Side-chain replacements in a nanobody against a putative NADH-ubiquinone oxidoreductase B18-like subunit

The starting design is a 117-residue nanobody that has no reliably predicted placement on its target, the putative NADH-ubiquinone oxidoreductase B18-like subunit from Debaryomycetaceae. Every structure and binding outcome described here comes from computation, not experiment.

Target sequence: MAHTENYEYPPIPSQQELDDSNVPFFHRDKCAAHLINYYKCLDKGTSFCNKTKDEFYKCQYLALKERLDNHTKQTH

Starting nanobody: QLQLVESGGGLVQAGGSLRLSCTASGSTYGMGWFRQGPGKEREFVASINVFSGGTYYVDSVKGRFTISRDNAKNTLYLQMNSLKSEDTAVYYCAAAVDPFERGPDHWGKGTRVTVSS

Residues are numbered sequentially along each chain, not by an antibody convention. All replacements are in the binder, and each candidate is built from and compared with the baseline, the best design up to that point.

Gly30→Ala + Ser52→Pro + Gly53→Tyr ranks worse than the starting design. These replacements restrict backbone freedom in CDR1 and CDR2, the first two binding loops, but neither design is placed well enough for contacts to explain the result.

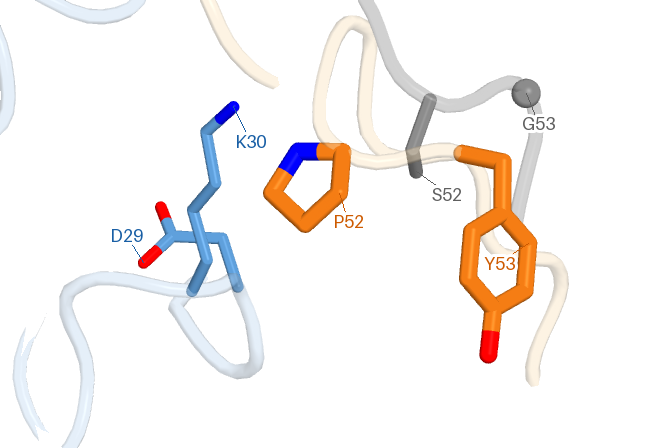
Ser52→Pro and Gly53→Tyr near target Asp29 and Lys30, with the old binder laid onto the new pose, old side chains gray, new ones orange and target residues blue. Here and below, any dashes link polar atoms that lie close in one sampled model; some don't hold up in repeat predictions, and the text doesn't count them.

With Ser52→Thr, predicted affinity increases. The nanobody now takes a defined position, in which Thr52 of CDR2 hydrogen-bonds to target Asp29 and packs against Asp29, Gln60 and Ala63. Threonine keeps serine's hydroxyl and adds a methyl group, which plausibly suits a site that is partly polar and partly nonpolar. This candidate becomes the baseline.

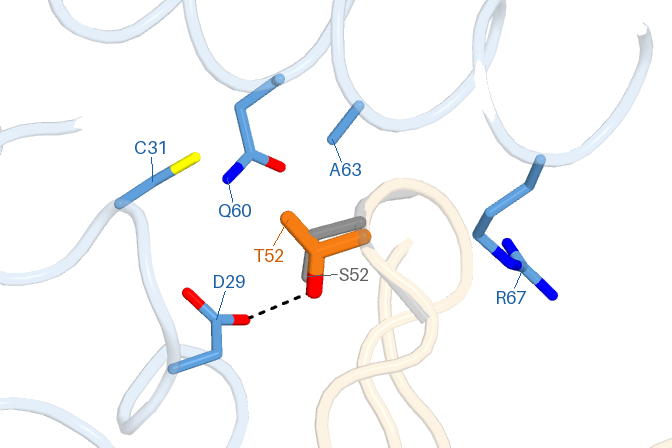
Ser52→Thr among target Asp29, Gln60 and Ala63.

Phe100→Tyr, in CDR3, scores far below the baseline. Phe100 lies among target Leu35, Tyr38, Lys53, Phe56 and Tyr57, whereas the tyrosine variant cannot be placed with confidence. The only addition is a hydroxyl, so this largely hydrophobic helical pocket may lack the room or a polar partner for it.

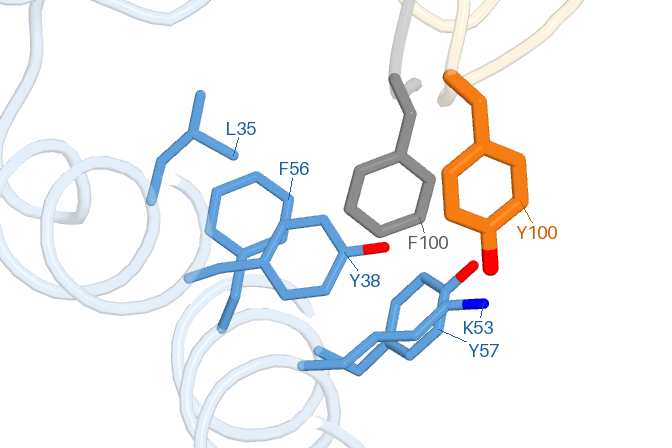
Phe100→Tyr laid onto the earlier design's pose, with target Leu35, Tyr38, Phe56 and Tyr57.

For Tyr29→Phe + Ser47→Tyr + Ala96→Gly, predicted binding is much weaker. In the baseline, binder Tyr29 hydrogen-bonds to target Gln60, Ser47 bonds to the backbone of target Phe25, and Ala96 rests on target Phe26. The replacements remove or displace the groups involved and leave the pose uncertain, though their separate effects are unknown.

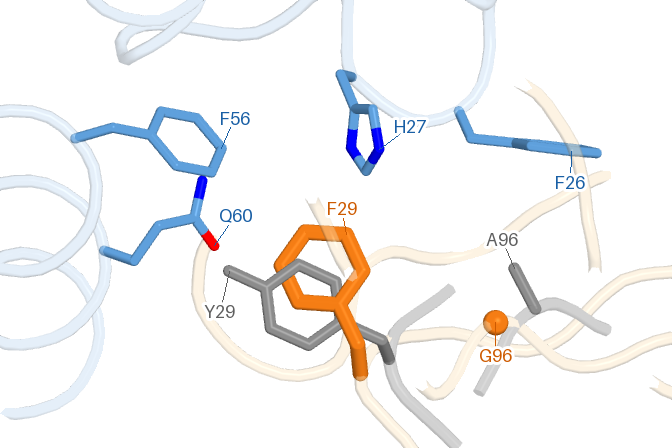
Tyr29→Phe and Ala96→Gly with target Phe26, His27 and Gln60.

Thr52→Asp makes the modelled interface deteriorate sharply, and no dependable pose remains. A carboxylate replaces the hydroxyl that bonds to target Asp29, so repulsion between like charges is a likely cause, perhaps compounded by the loss of threonine's methyl.

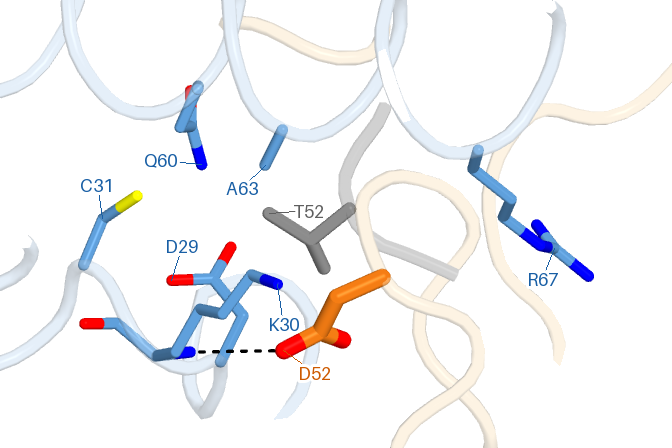
Thr52→Asp near target Asp29, Gln60 and Ala63.

Ser47→Leu ranks far worse. Ser47, at the foot of CDR2, fits against target Phe25 and Phe26 and bonds to the Phe25 backbone; with leucine, the nanobody's placement is unresolved. Aromatic neighbours might seem to invite a hydrophobic residue, but this result and the earlier Tyr47 candidate suggest that space is tight.

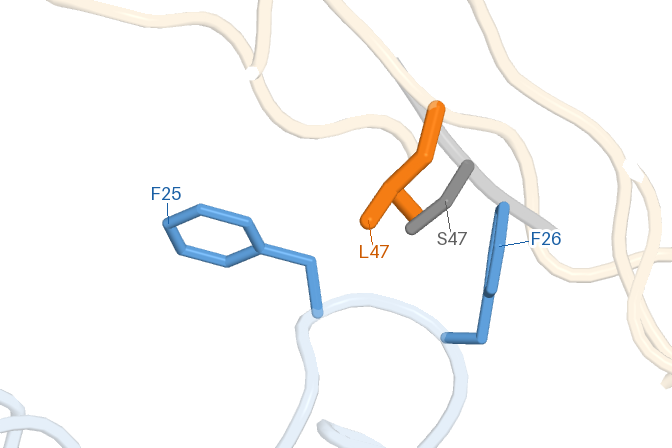
Ser47→Leu beside target Phe25 and Phe26.

Val50→Ala + Arg102→Tyr scores above the baseline, and both replacements are carried forward. Binder position 50 bonds to target Arg67 through its backbone with either side chain. In CDR3, Arg102 bonds to the backbone of target Asn22 and leans on Tyr39, while Tyr102 lies against target Asn22 and Pro24. The contacts change only at position 102, but either replacement could supply the gain.

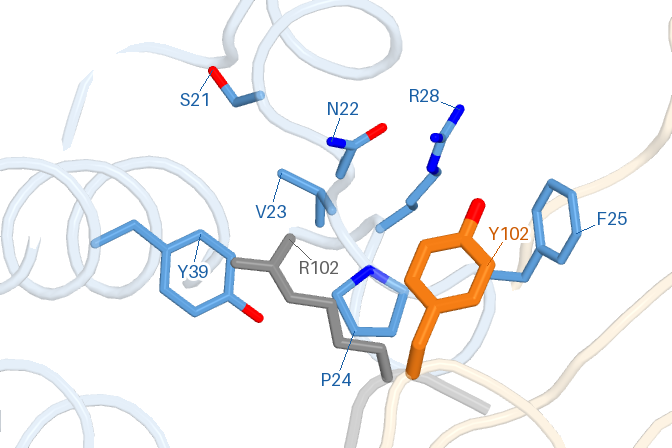
Arg102→Tyr with target Asn22, Pro24 and Tyr39.

With Tyr29→His + Glu101→Ser + Tyr102→Arg, the modelled interface improves, giving a new baseline. Binder Tyr29, which in the preceding design packs against target Phe26 and His27, gives way to a histidine that keeps the His27 contact and hydrogen-bonds to Gln60. Position 101 only grazes target Pro24 before and after. The restored Arg102 regains its bond to target Asn22 and its contact with Tyr39, so the benefit may be shared.

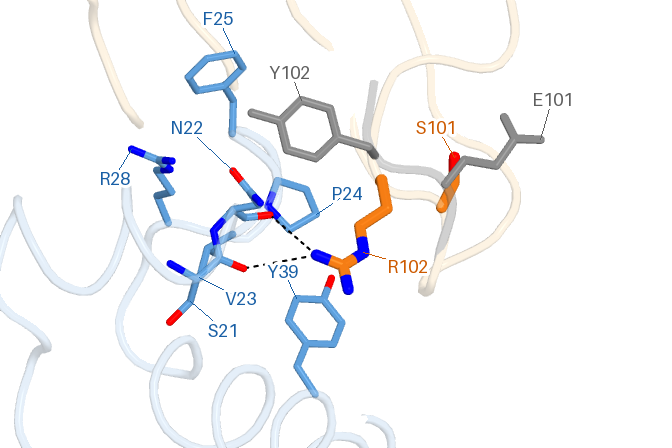
Tyr102→Arg and Glu101→Ser near target Asn22, Pro24 and Tyr39.

Predicted affinity decreases with Tyr56→Leu, just beyond CDR2. Leucine preserves the packing against target Phe25 and Arg28 but cannot reproduce tyrosine's hydrogen bonds to Gln15 and Arg28. Binder Arg102 also loses its bond to target Asn22. Nonpolar contact alone appears to be a poor substitute for a ring tipped with a hydroxyl.

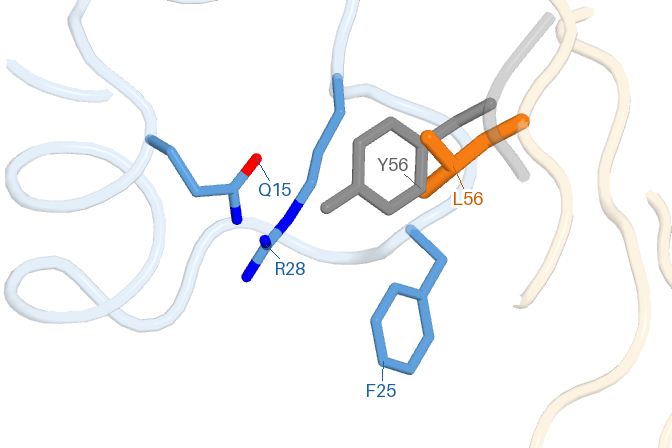
Tyr56→Leu with target Gln15, Phe25 and Arg28.

His29→Tyr, a reversion in CDR1, ranks worse. Tyrosine hydrogen-bonds to and packs against both target His27 and Gln60, a richer set of interactions than histidine makes, so the contacts do not explain the result. The comparison does isolate position 29, where histidine is preferred in this background.

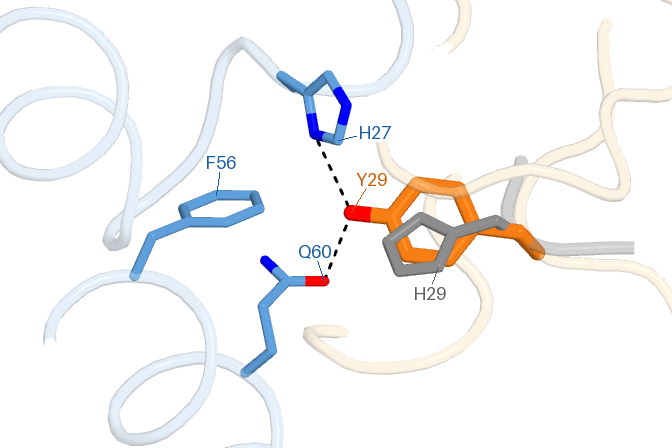
His29→Tyr with target His27, Phe56 and Gln60.

Gly30→Ile gives much weaker predicted binding. Glycine scarcely reaches target Phe26, while isoleucine presses against Phe26 and His27. Binder Asn49 gains a bond to target Gln60 but loses its bond to the Phe26 backbone, and binder Ser47 loses both its bond and its packing with target Phe25. The added bulk in CDR1 seems to dislodge this target loop from its other partners.

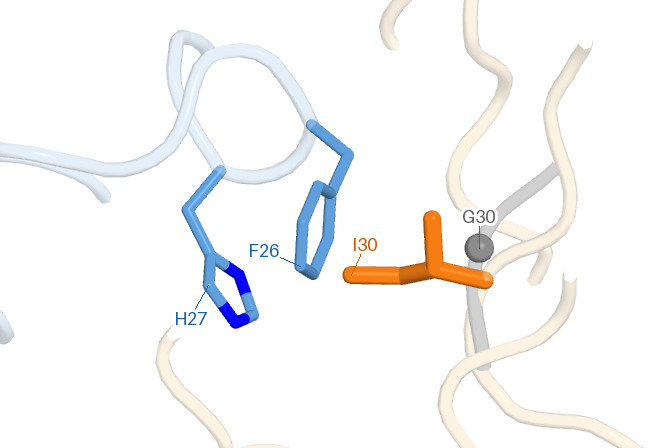
Gly30→Ile beside target Phe26 and His27.

Phe51→Tyr leaves predicted affinity about the same, and Phe51 stays. Either ring in CDR2 covers target Gln60 and Leu64, with backbone hydrogen bonds to Leu64 and Arg67. Although binder Arg102 lets go of target Asn22, the extra hydroxyl is tolerated here, unlike at position 100.

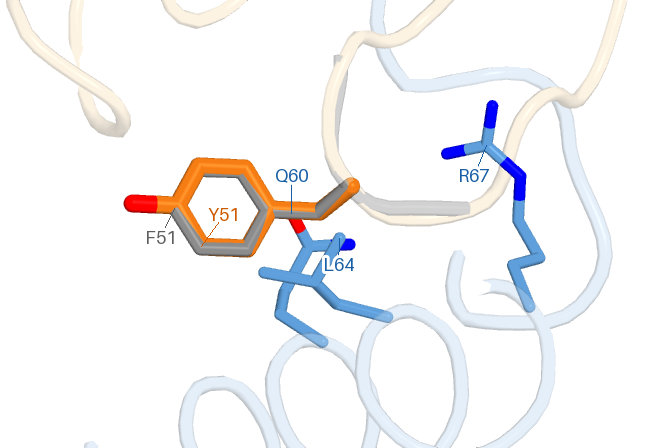
Phe51→Tyr with target Gln60, Leu64 and Arg67.

Phe51→Leu + Tyr56→Gln + Arg102→Ile scores far below the baseline and yields no trustworthy pose. It removes the ring on target Leu64, the tyrosine bonded to target Gln15 and Arg28, and the arginine reaching target Asn22 and Tyr39. Disturbing several separate patches together may be too costly, but no single replacement can be blamed.

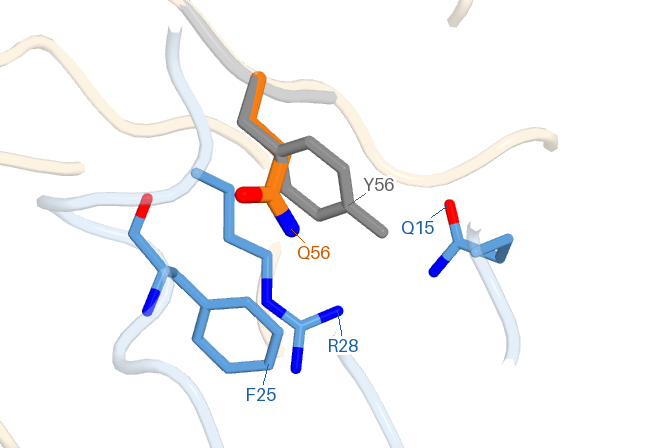
Tyr56→Gln laid onto the earlier design's pose, with target Gln15, Phe25 and Arg28.

With Phe51→Gln + Phe100→Ile, the modelled interface deteriorates. Gln51 still contacts target Gln60, Leu64 and Arg67 but lacks the backbone bond to Leu64. Ile100 keeps target Tyr38, Phe56 and Tyr57 while losing Leu35 and Lys53, which suggests a less completely filled pocket. The bond from binder Arg102 to target Asn22 also disappears, and the two replacements' contributions cannot be separated.

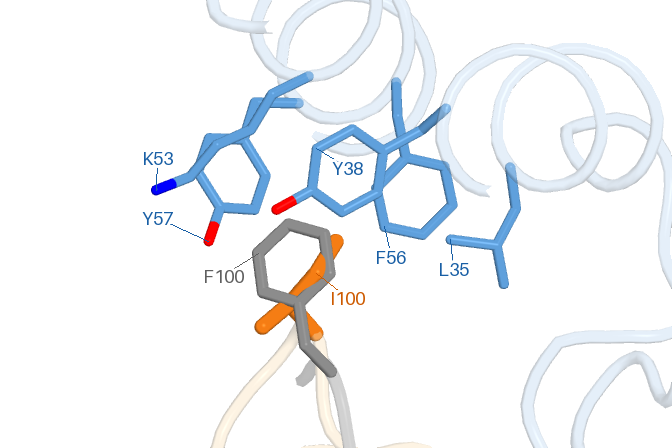
Phe100→Ile among target Leu35, Tyr38, Lys53, Phe56 and Tyr57.

Ala50→Thr ranks about level with the baseline and is not adopted. Like valine and alanine, threonine bonds to target Arg67 through its main chain, which probably explains why this change of side chain matters little.

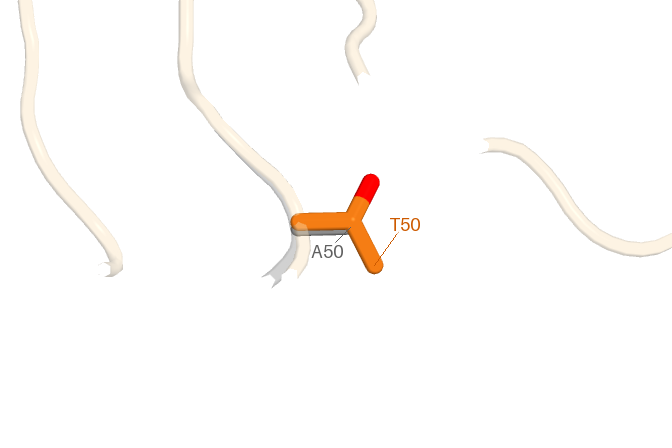
Ala50→Thr, with no target residue close enough to be drawn.

For Gly30→Ile + Ser47→Ala + Arg102→Phe, predicted binding is essentially unchanged, so the baseline stands. Ile30 meets target Phe26 and His27, Ala47 retains only target Phe26, and Phe102 lies against target Asn22, Pro24 and Tyr39. Binder Phe34 and Phe44 now also reach target Phe26, and binder His29 packs against Gln60. In exchange, hydrogen bonds vanish at positions 47 and 102, from binder Asn49 to target Phe26 and His27, and from binder Thr52 to target Asp29. New packing apparently offsets the lost polar contacts, and the cost of Ile30 depends on what accompanies it.

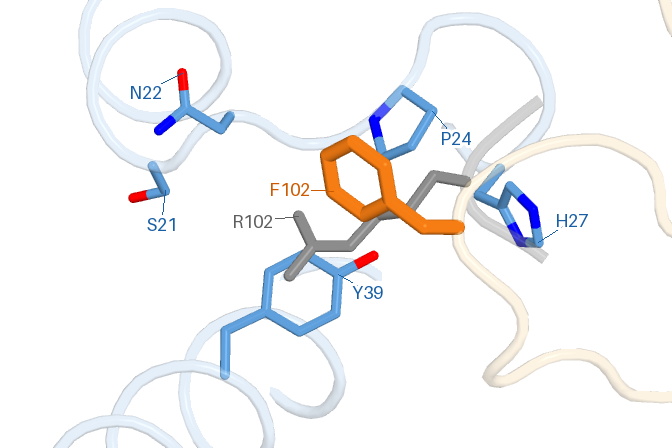
Arg102→Phe with target Asn22, Pro24 and Tyr39.

Met31→Ile scores about the same as the baseline and is not kept. Both side chains, at the end of CDR1, only brush target Phe26. Binder Ser47 loses its packing with target Phe25 and binder Arg102 its bond to Asn22, at no evident net cost.

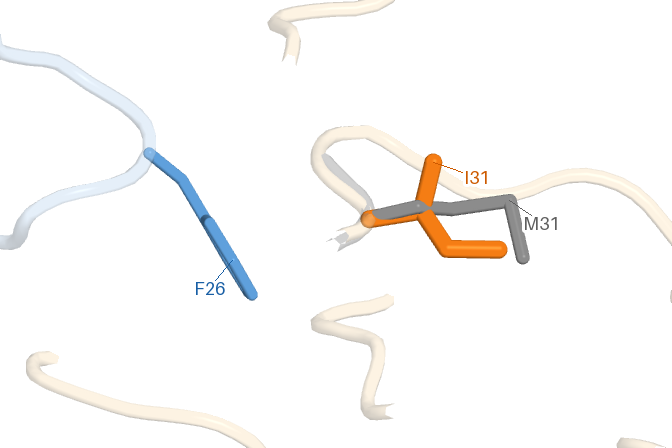
Met31→Ile near target Phe26.

With Phe51→Ile + Pro104→Ser, predicted affinity decreases steeply, and the binder's position becomes uncertain. In the baseline, Phe51 covers target Gln60 and Leu64, and Pro104 of CDR3 rests on target Phe26. A branched aliphatic residue and a small polar one may cover these surfaces poorly, although either could dominate the loss.

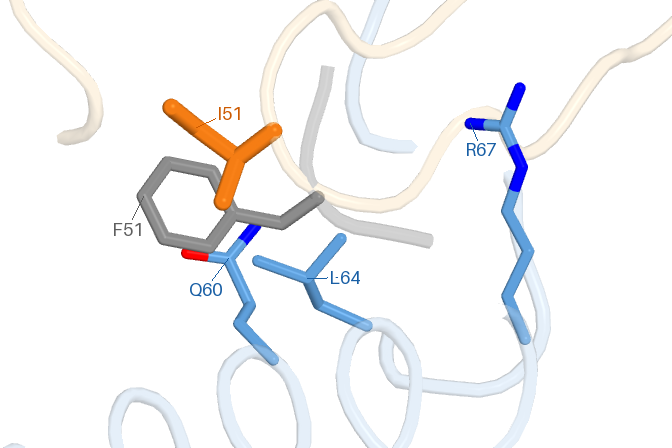
Phe51→Ile with target Gln60, Leu64 and Arg67.

Pro104→Phe makes predicted binding stronger and is retained. Where proline contacts only target Phe26, phenylalanine spans Phe25 and Phe26. Framework Phe34 of the binder also meets target Phe25, and binder Asn49 gains a bond to Gln60. The enlarged aromatic cluster seems to outweigh the loss of Phe100's contact with target Leu35 and of Arg102's bond to target Asn22.

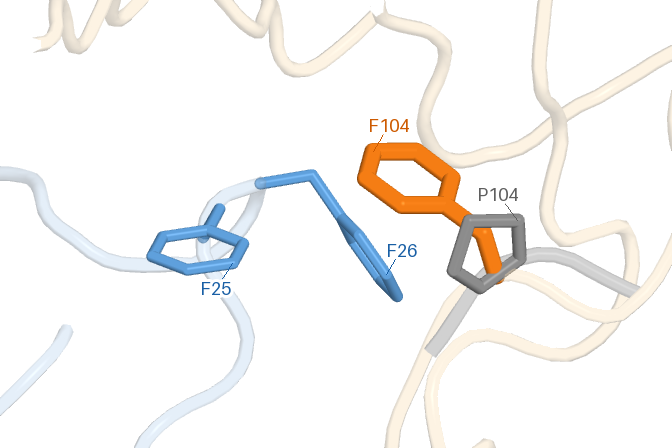
Pro104→Phe beside target Phe25 and Phe26.

This last candidate is the best overall, ranking far better than the starting design and having a confidently predicted interface. It carries Tyr29→His + Val50→Ala + Ser52→Thr + Glu101→Ser + Pro104→Phe.

Final nanobody: QLQLVESGGGLVQAGGSLRLSCTASGSTHGMGWFRQGPGKEREFVASINAFTGGTYYVDSVKGRFTISRDNAKNTLYLQMNSLKSEDTAVYYCAAAVDPFSRGFDHWGKGTRVTVSS

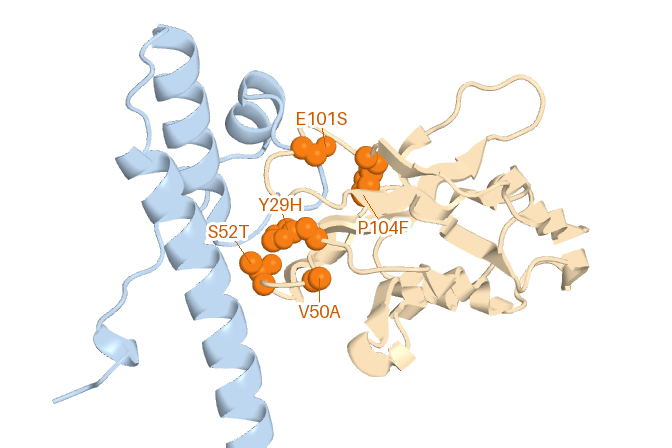
The final complex, with the target pale blue, the binder pale orange and side chains that differ from the start as orange spheres.

The predictions favor a binder that surrounds the target's Phe25 and Phe26 with nonpolar groups, here Phe34, Phe44, Ala96 and Phe104, while Ser47, Asn49 and the Pro99 backbone hydrogen-bond to the same target loop. On the target's helices, they favor phenylalanine at binder position 100, against Tyr38, Phe56 and Tyr57, and phenylalanine or tyrosine at 51, against Gln60 and Leu64. The preferred polar side chains are threonine at 52 for target Asp29, histidine at 29 for target Gln60, and tyrosine at 56 for target Gln15 and Arg28. Binder positions 31, 50 and 102 appear more permissive.

The predictions argue against a negative charge at 52, a ring hydroxyl at 100, leucine at 56, a large side chain at 47, and bulk at 30 without compensating changes. Added packing is favored where it leaves the hydrogen bonds to the target's Phe25–Asp29 stretch in place.